# Nanobody design against bacterial phosphoribosyl-AMP cyclohydrolase

Target sequence: MDLIPAIVQDFESKEVLMLAWMNRNSIKLTSKTGKATYWSRSRSEIWVKGATSGHFQEVKEIKFDCDADAVLLLVKQIGVACHTGEMSCFHNLVNLEN

Starting nanobody (both chains are numbered sequentially): QVQLQESGGGLVQAGGSLRLSCVASGRITDDTGMVWFRQAPGKERKFVAAIVDTDTSYAESVKGRFTISRDNAKNTVHLQMNSLKPEDTAVYYCHSMTRSSPNGYWGKGTQVTVSS

Folding the sequences together gives this model.
């Protein structure tokens, strides 16, 4: 299985927290352990989300899209999801021009 | 509460081998994620290897040199480290993850020092 994108969403609020990448091993770790585990493209290695910070993501649901080329993770976020200290990594606005 | 204890570290010459062990006080099953991390002085803790069920994964820097394995009967995970390099010098930590453990469990670490 090649890398597929993972959309990570808060189980309660439905806020989109981050976009990450997963391969077969990270999906297996996630599904077996219930702890969100990704593939770091920049480090070329497994990334256990929260292993350093304690801000783990407890997985409540895993869903593939209809073509099975993307996955949606519904998680209970411990602490904040972004290394910037924000709940979501999607916190930098871009002005819409018109 | 699960306690993890690493052993098998030490001083070794470059090119040598070490076998690390991590013994858990609680039961290890195929659904337990077992992960080795390492931390060099002044650096962040970095992923080394993971095993869950029969699936293994390795950091690129250790592929082909390190092998992770698990013995569920002995509640033990091993890291066989071959062709060691000075860059492998670090404290090695064992980490376990299960569905029932919110933050997982960490060992206290074992020092590996590779001399040139």
């Amino acid at each position: 299985m090649d890398l597929i994108p993972a959309i990570v969403q808060d189980f309660e609020s439905k806020e989109v927290l981050m976009l990450a990448w997963m391969n077969r091993n990270s999906i297996k770790l996630t599904s077996k352990t219930g702890k969100a585990t990704y593939w770091s493209r920049s480090r070329s290695e497994i990334w256990v989300k929260g292993a350093t910070s304690g801000h783990f993501q407890e997985v409540k649901e895993i869903k593939f899209d209809c073509d099975a080329d993307a996955v949606l993770l519904l998680v209970k976020q411990i602490g904040v999801a972004c290394h910037t200290g924000e709940m979501s990594c999607f916190h930098n606005l871009v002005n819409l021009e018109n | 509460q699960v306690q993890l204890q690493e052993s098998g570290g030490g001083l070794v010459q470059a090119g040598g081998s070490l076998r690390l062990s991590c013994v858990a006080s609680g039961r290890i099953t195929d659904d337990t994620g077992m992960v080795w991390f390492r931390q060099a002085p002044g650096k962040e803790r970095k992923f080394v290897a993971a095993i869950v069920d029969t699936d293994t994964s390795y950091a690129e820097s250790v592929k082909g040199r390190f092998t992770i394995s698990r013995d569920n009967a002995k509640n033990t995970v091993h890291l066989q480290m071959n062709s060691l390099k000075p860059e492998d010098t670090a404290v090695y930590y064992c980490h376990s993850m299960t569905r029932s453990s919110p933050n997982g469990y960490w060992g206290k670490g074992t020092q590996v020092t590779v001399s040139s």

All structures and binding effects here are computed, and none has been tested experimentally.

## G33A + D55E

The binder's G33 (CDR1) grazes target L29 and T33, while its D55 (CDR2) forms salt bridges with target R24 and K28. Against the starting design, the predicted advantage lies heavily with the start. The variant has no reliable pose. Both replacements add a carbon, which may crowd a close fit.

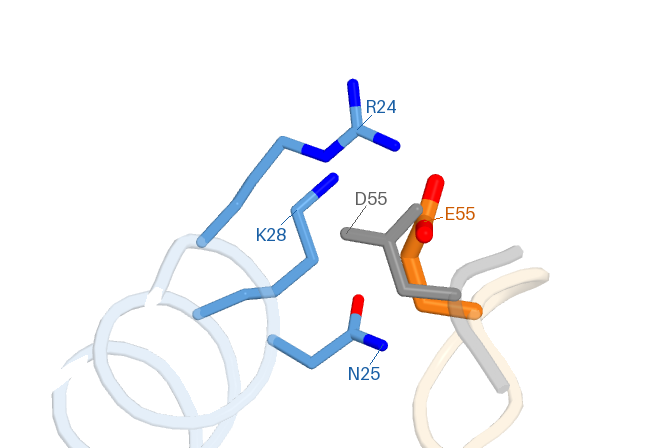
D55E near target R24, N25 and K28, with the old side chain gray, the new one orange and target residues blue. These views use one predicted model apiece and draw its polar contacts as dashes; the text counts only contacts that most of the models share.

## D31L + N103F

Binder D31 (CDR1) pairs with the charge of target K32, and binder N103 (CDR3) rests on target F56. In this variant, the modeled interaction is greatly weakened. No dependable complex emerges, so contacts cannot show which hydrophobic replacement is responsible.

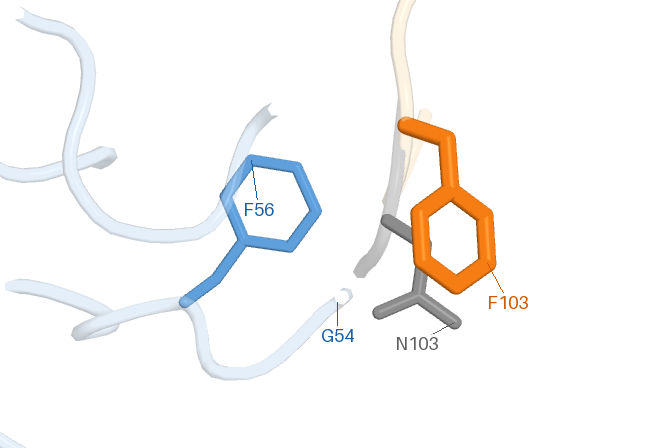
N103F beside target G54 and F56.

## D31S + N103E

The same binder residues, which meet target K32 and F56, now receive polar replacements. The variant shows poorer predicted binding. Binder E103 still lies against F56, but the short serine only brushes target K32 and T33, and binder D53 stops packing against target K28. Thinner contact with these lysines may contribute.

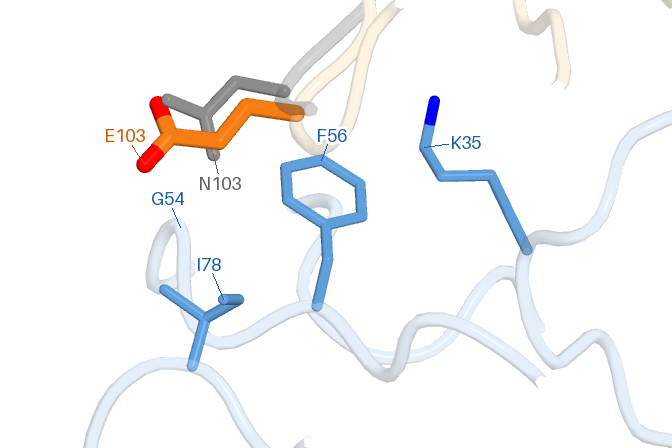
N103E with target K35, G54, F56 and I78.

## G33K + P102R

Binder G33 lightly touches target L29 and T33, and binder P102 (CDR3) skims target K35, F56 and E58. Built into the starting design, these replacements are predicted to loosen binding sharply. The model finds no convincing placement. Two long, positive side chains may be unwelcome on a surface already rich in lysine.

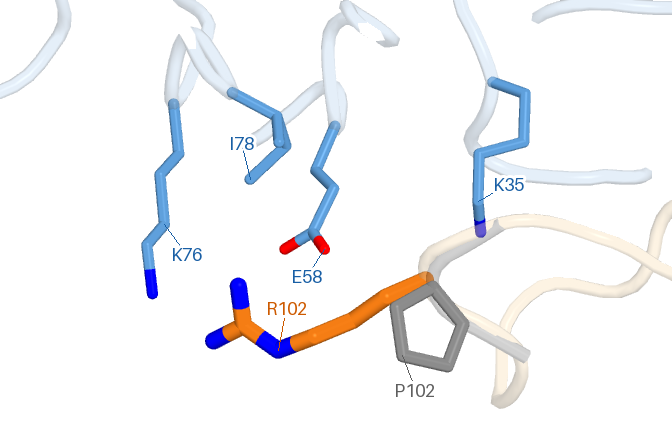
P102R, overlaid on the earlier pose, with target K35, E58, K76 and I78.

## T56D + R99F

Binder T56 (CDR2) makes a backbone hydrogen bond with target N25. Binder R99 (CDR3) hydrogen-bonds to the backbone of target S31 and T33 and lies against G34. If both are replaced, binding is likely to be poorer.

The N25 and T33 bonds survive, and the phenylalanine covers target S31 through G34. Its ring cannot donate the hydrogen bond to S31, however, which may be part of the cost. The salt bridge between binder E44 and target R43 also disappears.

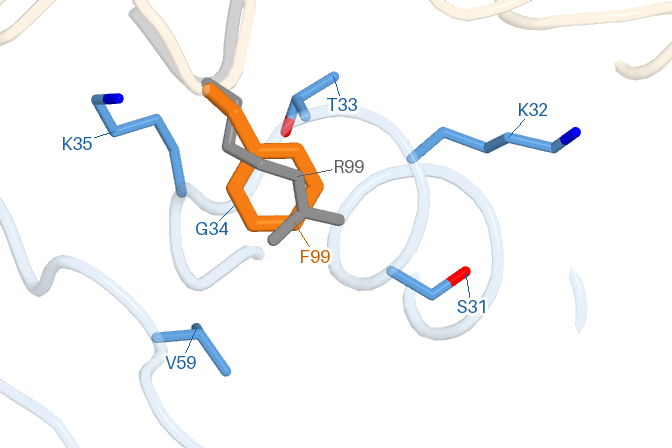
R99F along target S31 to K35, with V59.

## D55Y + P102Q

Binder D55 pairs with target R24 and K28, while binder P102 makes only glancing contacts. Swap in tyrosine and glutamine, and the nanobody ends up a weaker predicted binder.

The tyrosine lies against R24 and K28 without salt bridges, and the glutamine reaches target I78. Binder D53 also loses its packing and salt bridge with K28. The new contacts probably fail to repay the lost charge pairing.

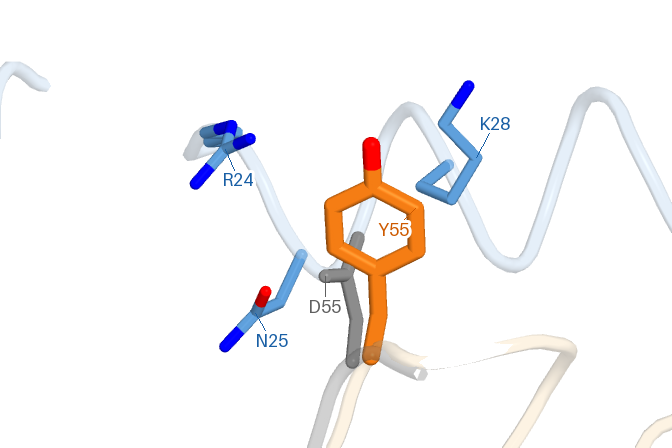
D55Y near target R24, N25 and K28.

## D53R + R99E

Binder D53 (CDR2) sits against target K28 and K32, forming a salt bridge with K28, and binder R99 bonds to the target backbone. Compared with this double charge reversal, the starting design holds a large predicted advantage. The variant's placement is uncertain. Arginine would face two lysines, and glutamate cannot act as the hydrogen-bond donor that R99 is.

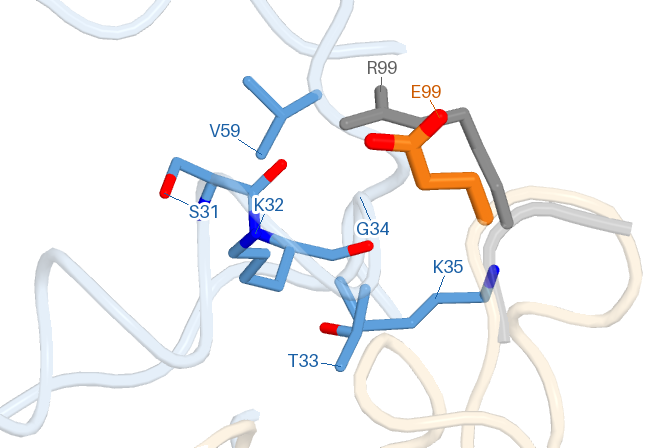
R99E, overlaid on the earlier pose, with target S31 to K35 and V59.

## T98S + R99Y

These CDR3 neighbors hold one stretch of the target: T98 makes a backbone hydrogen bond with target K35, and R99 bonds to target S31 and T33. In the variant, the computed interaction is much weaker, with no trustworthy pose. Tyrosine may be unable to reproduce arginine's flexible reach, though the serine's share is unknown.

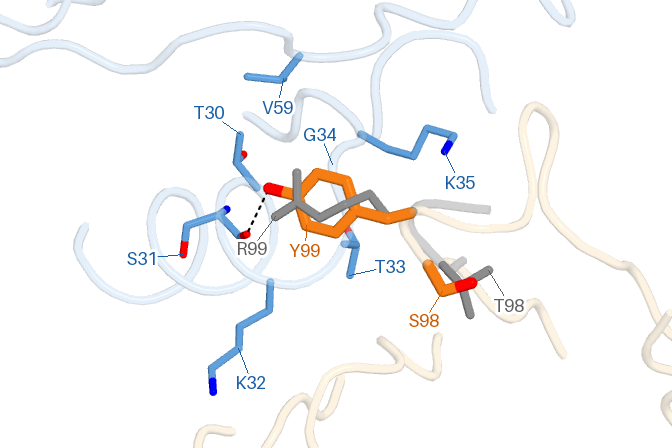
T98S + R99Y beside target T30 to K35 and V59.

## D31A + A59Y

Binder D31 forms a salt bridge with target K32, and binder A59 (CDR2) just reaches target E45. The variant shows far poorer predicted binding and does not settle on the target. Alanine would offer K32 little contact, while tyrosine may be too large for position 59.

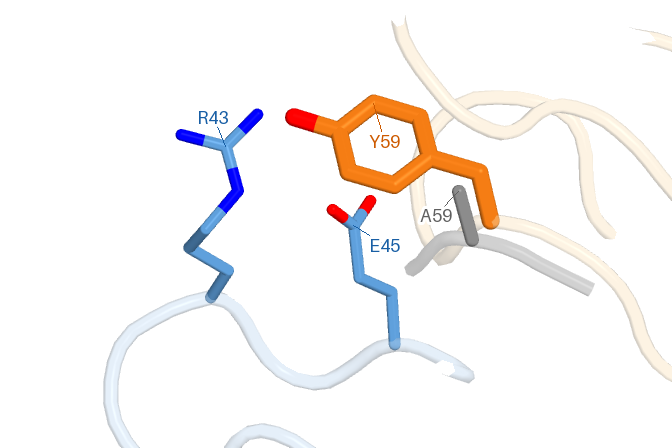
A59Y near target R43 and E45.

## G33H + S101Y

Binder G33 lies close to target L29 and T33, and binder S101 (CDR3) makes a backbone hydrogen bond with target K35. Together, the two rings are expected to loosen binding severely, and no reliable complex forms in the model. Alanine, lysine and histidine at binder position 33 all appear in unfavorable variants, suggesting limited room, although none is tested alone.

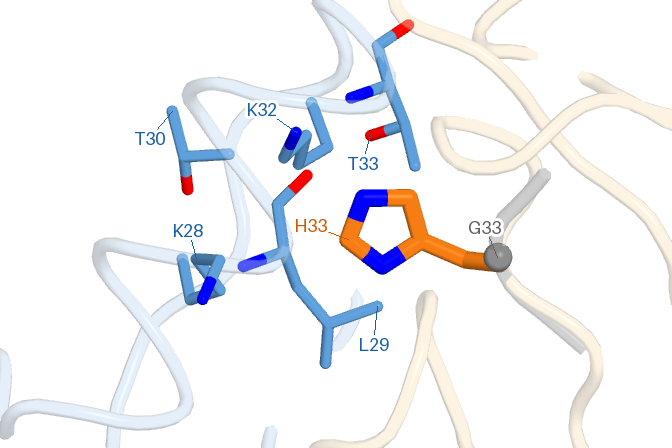
G33H, overlaid on the earlier pose, with target K28, L29, T30, K32 and T33.

## D55E + R99V

Binder D55 engages target R24 and K28, and binder R99 bonds to the backbone of target S31. With both replaced, binding is likely to be much poorer. The pose is again unresolved. Valine's side chain cannot make the S31 bond, and glutamate may put its charge in a less useful place than aspartate does.

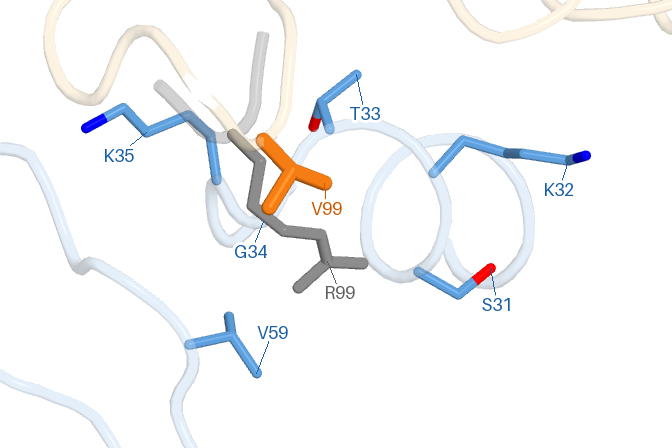
R99V with target S31 to K35 and V59.

## Y58A + N103G

Binder Y58 (CDR2) has no persistent target contact, and binder N103 rests on target F56. Swap in these smaller residues and the nanobody becomes a much stronger predicted binder. This is now the best design so far, and both replacements carry forward.

The contacts do not explain the gain: binder A58 has no lasting contact either, G103 merely grazes target K35 and F56, and binder D53 stops packing against target K28. Glycine may let CDR3 settle more easily, but the alanine could matter as much.

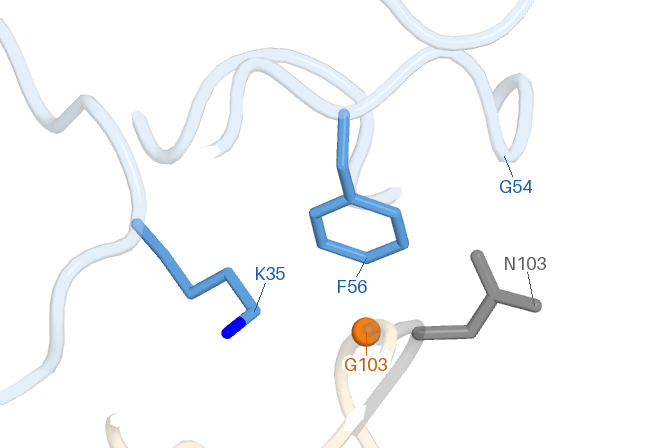
N103G near target K35, G54 and F56.

## S57D + M97S

Binder S57 (CDR2) lies against target N25, and binder M97 (CDR3) nestles among target T33, K35 and V48. Against the best design so far, this variant is at a large predicted disadvantage and lacks a credible pose. Serine would probably leave methionine's space unfilled, and the new charge beside N25 may add to the cost.

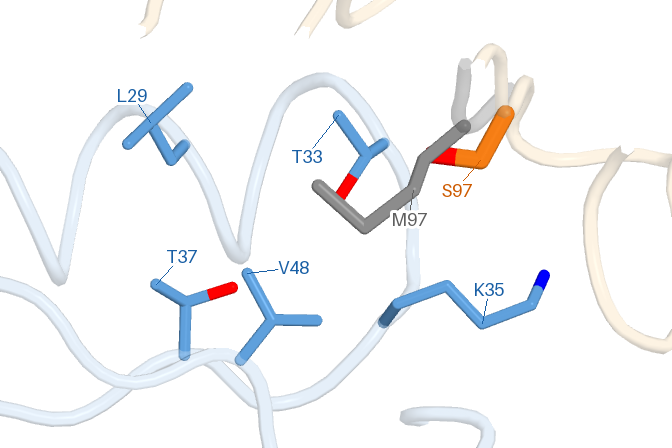
M97S among target L29, T33, K35, T37 and V48.

## V52T + G103I

Binder V52 (CDR2) fits against target K28, L29 and K32, while binder G103 skims target K35 and F56. In this variant, the modeled interaction is far weaker than in the best design so far, and its placement is unreliable. Threonine would put a hydroxyl against leucine and the lysines' carbon chains, and isoleucine may restrict CDR3.

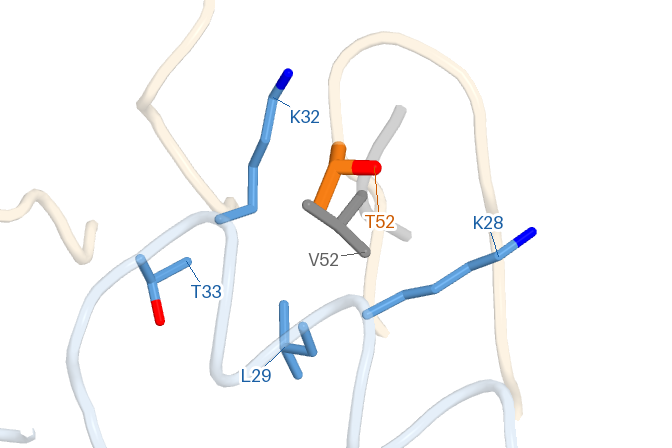
V52T among target K28, L29, K32 and T33.

## H95F + T98S

Binder H95 (CDR3) only lightly touches target V48, A51 and F56, and binder T98 makes a backbone hydrogen bond with target K35. The variant shows much better predicted binding and becomes the best design so far, keeping both replacements.

The phenylalanine packs against all three hydrophobic residues, and the serine retains the K35 bond. Elsewhere, binder A50 meets target L29 and binder G103 gains a backbone hydrogen bond with target E58, while binder T56 loses its bond with target N25. Filling the hydrophobic patch is a plausible cause, though neither replacement is isolated.

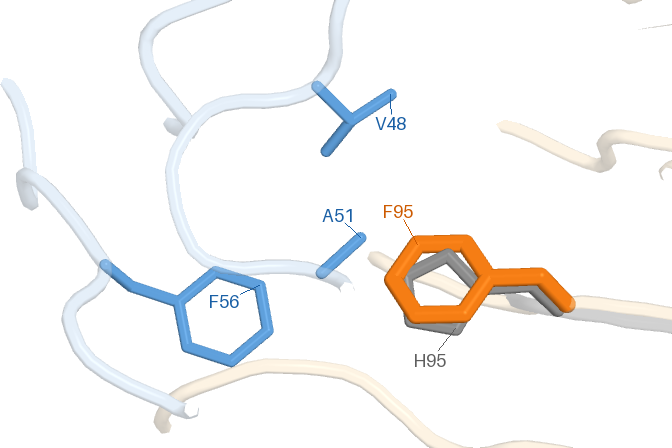
H95F with target V48, A51 and F56.

## D31Q + S98H

Binder D31 both packs against target K32 and forms a salt bridge with it, while binder S98 holds the backbone bond with target K35. Introduced into the best design so far, these replacements leave predicted binding about the same, and neither is kept.

Glutamine preserves the packing without the salt bridge, so contact with K32 may matter more than charge here. The histidine only brushes target T33 and K35, but binder G103 gains a backbone bond with K35 and binder R99 packs against T33, perhaps compensating.

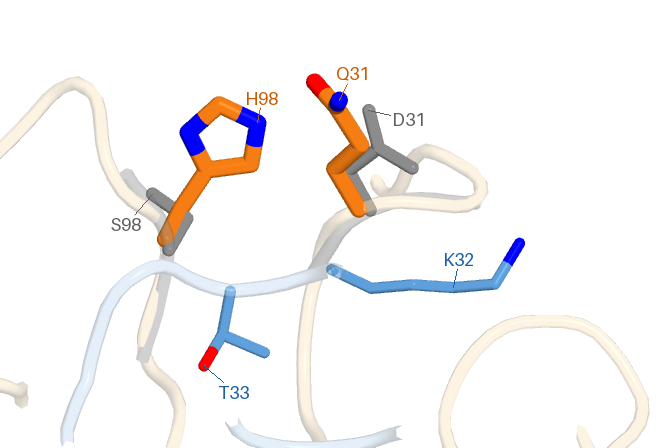
D31Q + S98H near target K32 and T33.

## Final design and the target's preferences

The best design overall carries Y58A + H95F + T98S + N103G, with a confidently modeled interface and much better predicted binding than the start.

Final sequence: QVQLQESGGGLVQAGGSLRLSCVASGRITDDTGMVWFRQAPGKERKFVAAIVDTDTSAAESVKGRFTISRDNAKNTVHLQMNSLKPEDTAVYYCFSMSRSSPGGYWGKGTQVTVSS

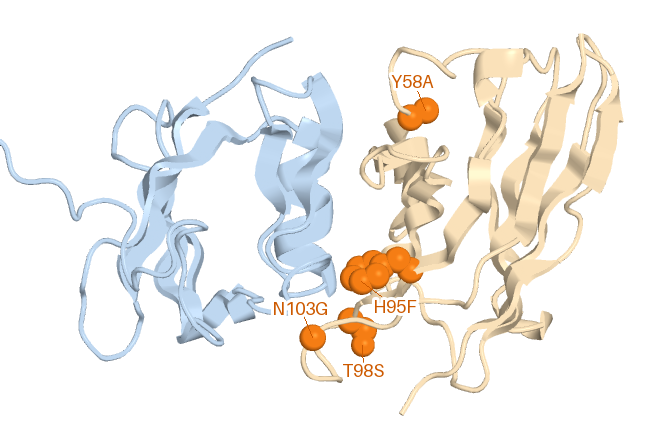
The whole final complex, with the target pale blue, the binder pale orange and side chains that differ from the start as orange spheres.

The predictions favor hydrophobic side chains at binder positions 52, 95 and 97: valine against target L29, phenylalanine on target V48, A51 and F56, and methionine beside target T33 and V48. Framework residues F47 and W106 extend this packing onto target I46 and A51.

They also favor acidic residues facing the target's positive charges. Binder D31 and D53 pair with target K32, binder D55 with target K28, and binder E44 with target R43, although glutamine appears tolerated at 31. CDR3 fares best with R99 bonding to the backbone of target S31 and T33, serines at 98 and 101 making backbone bonds with target K35, and glycine at 103, which arrives together with alanine at 58.

The models argue against enlarging binder G33, placing bulk at 103, adding positive charge near the target's lysines, or replacing D55 or R99. Every variant changes two positions, so these preferences are inferred from pairs.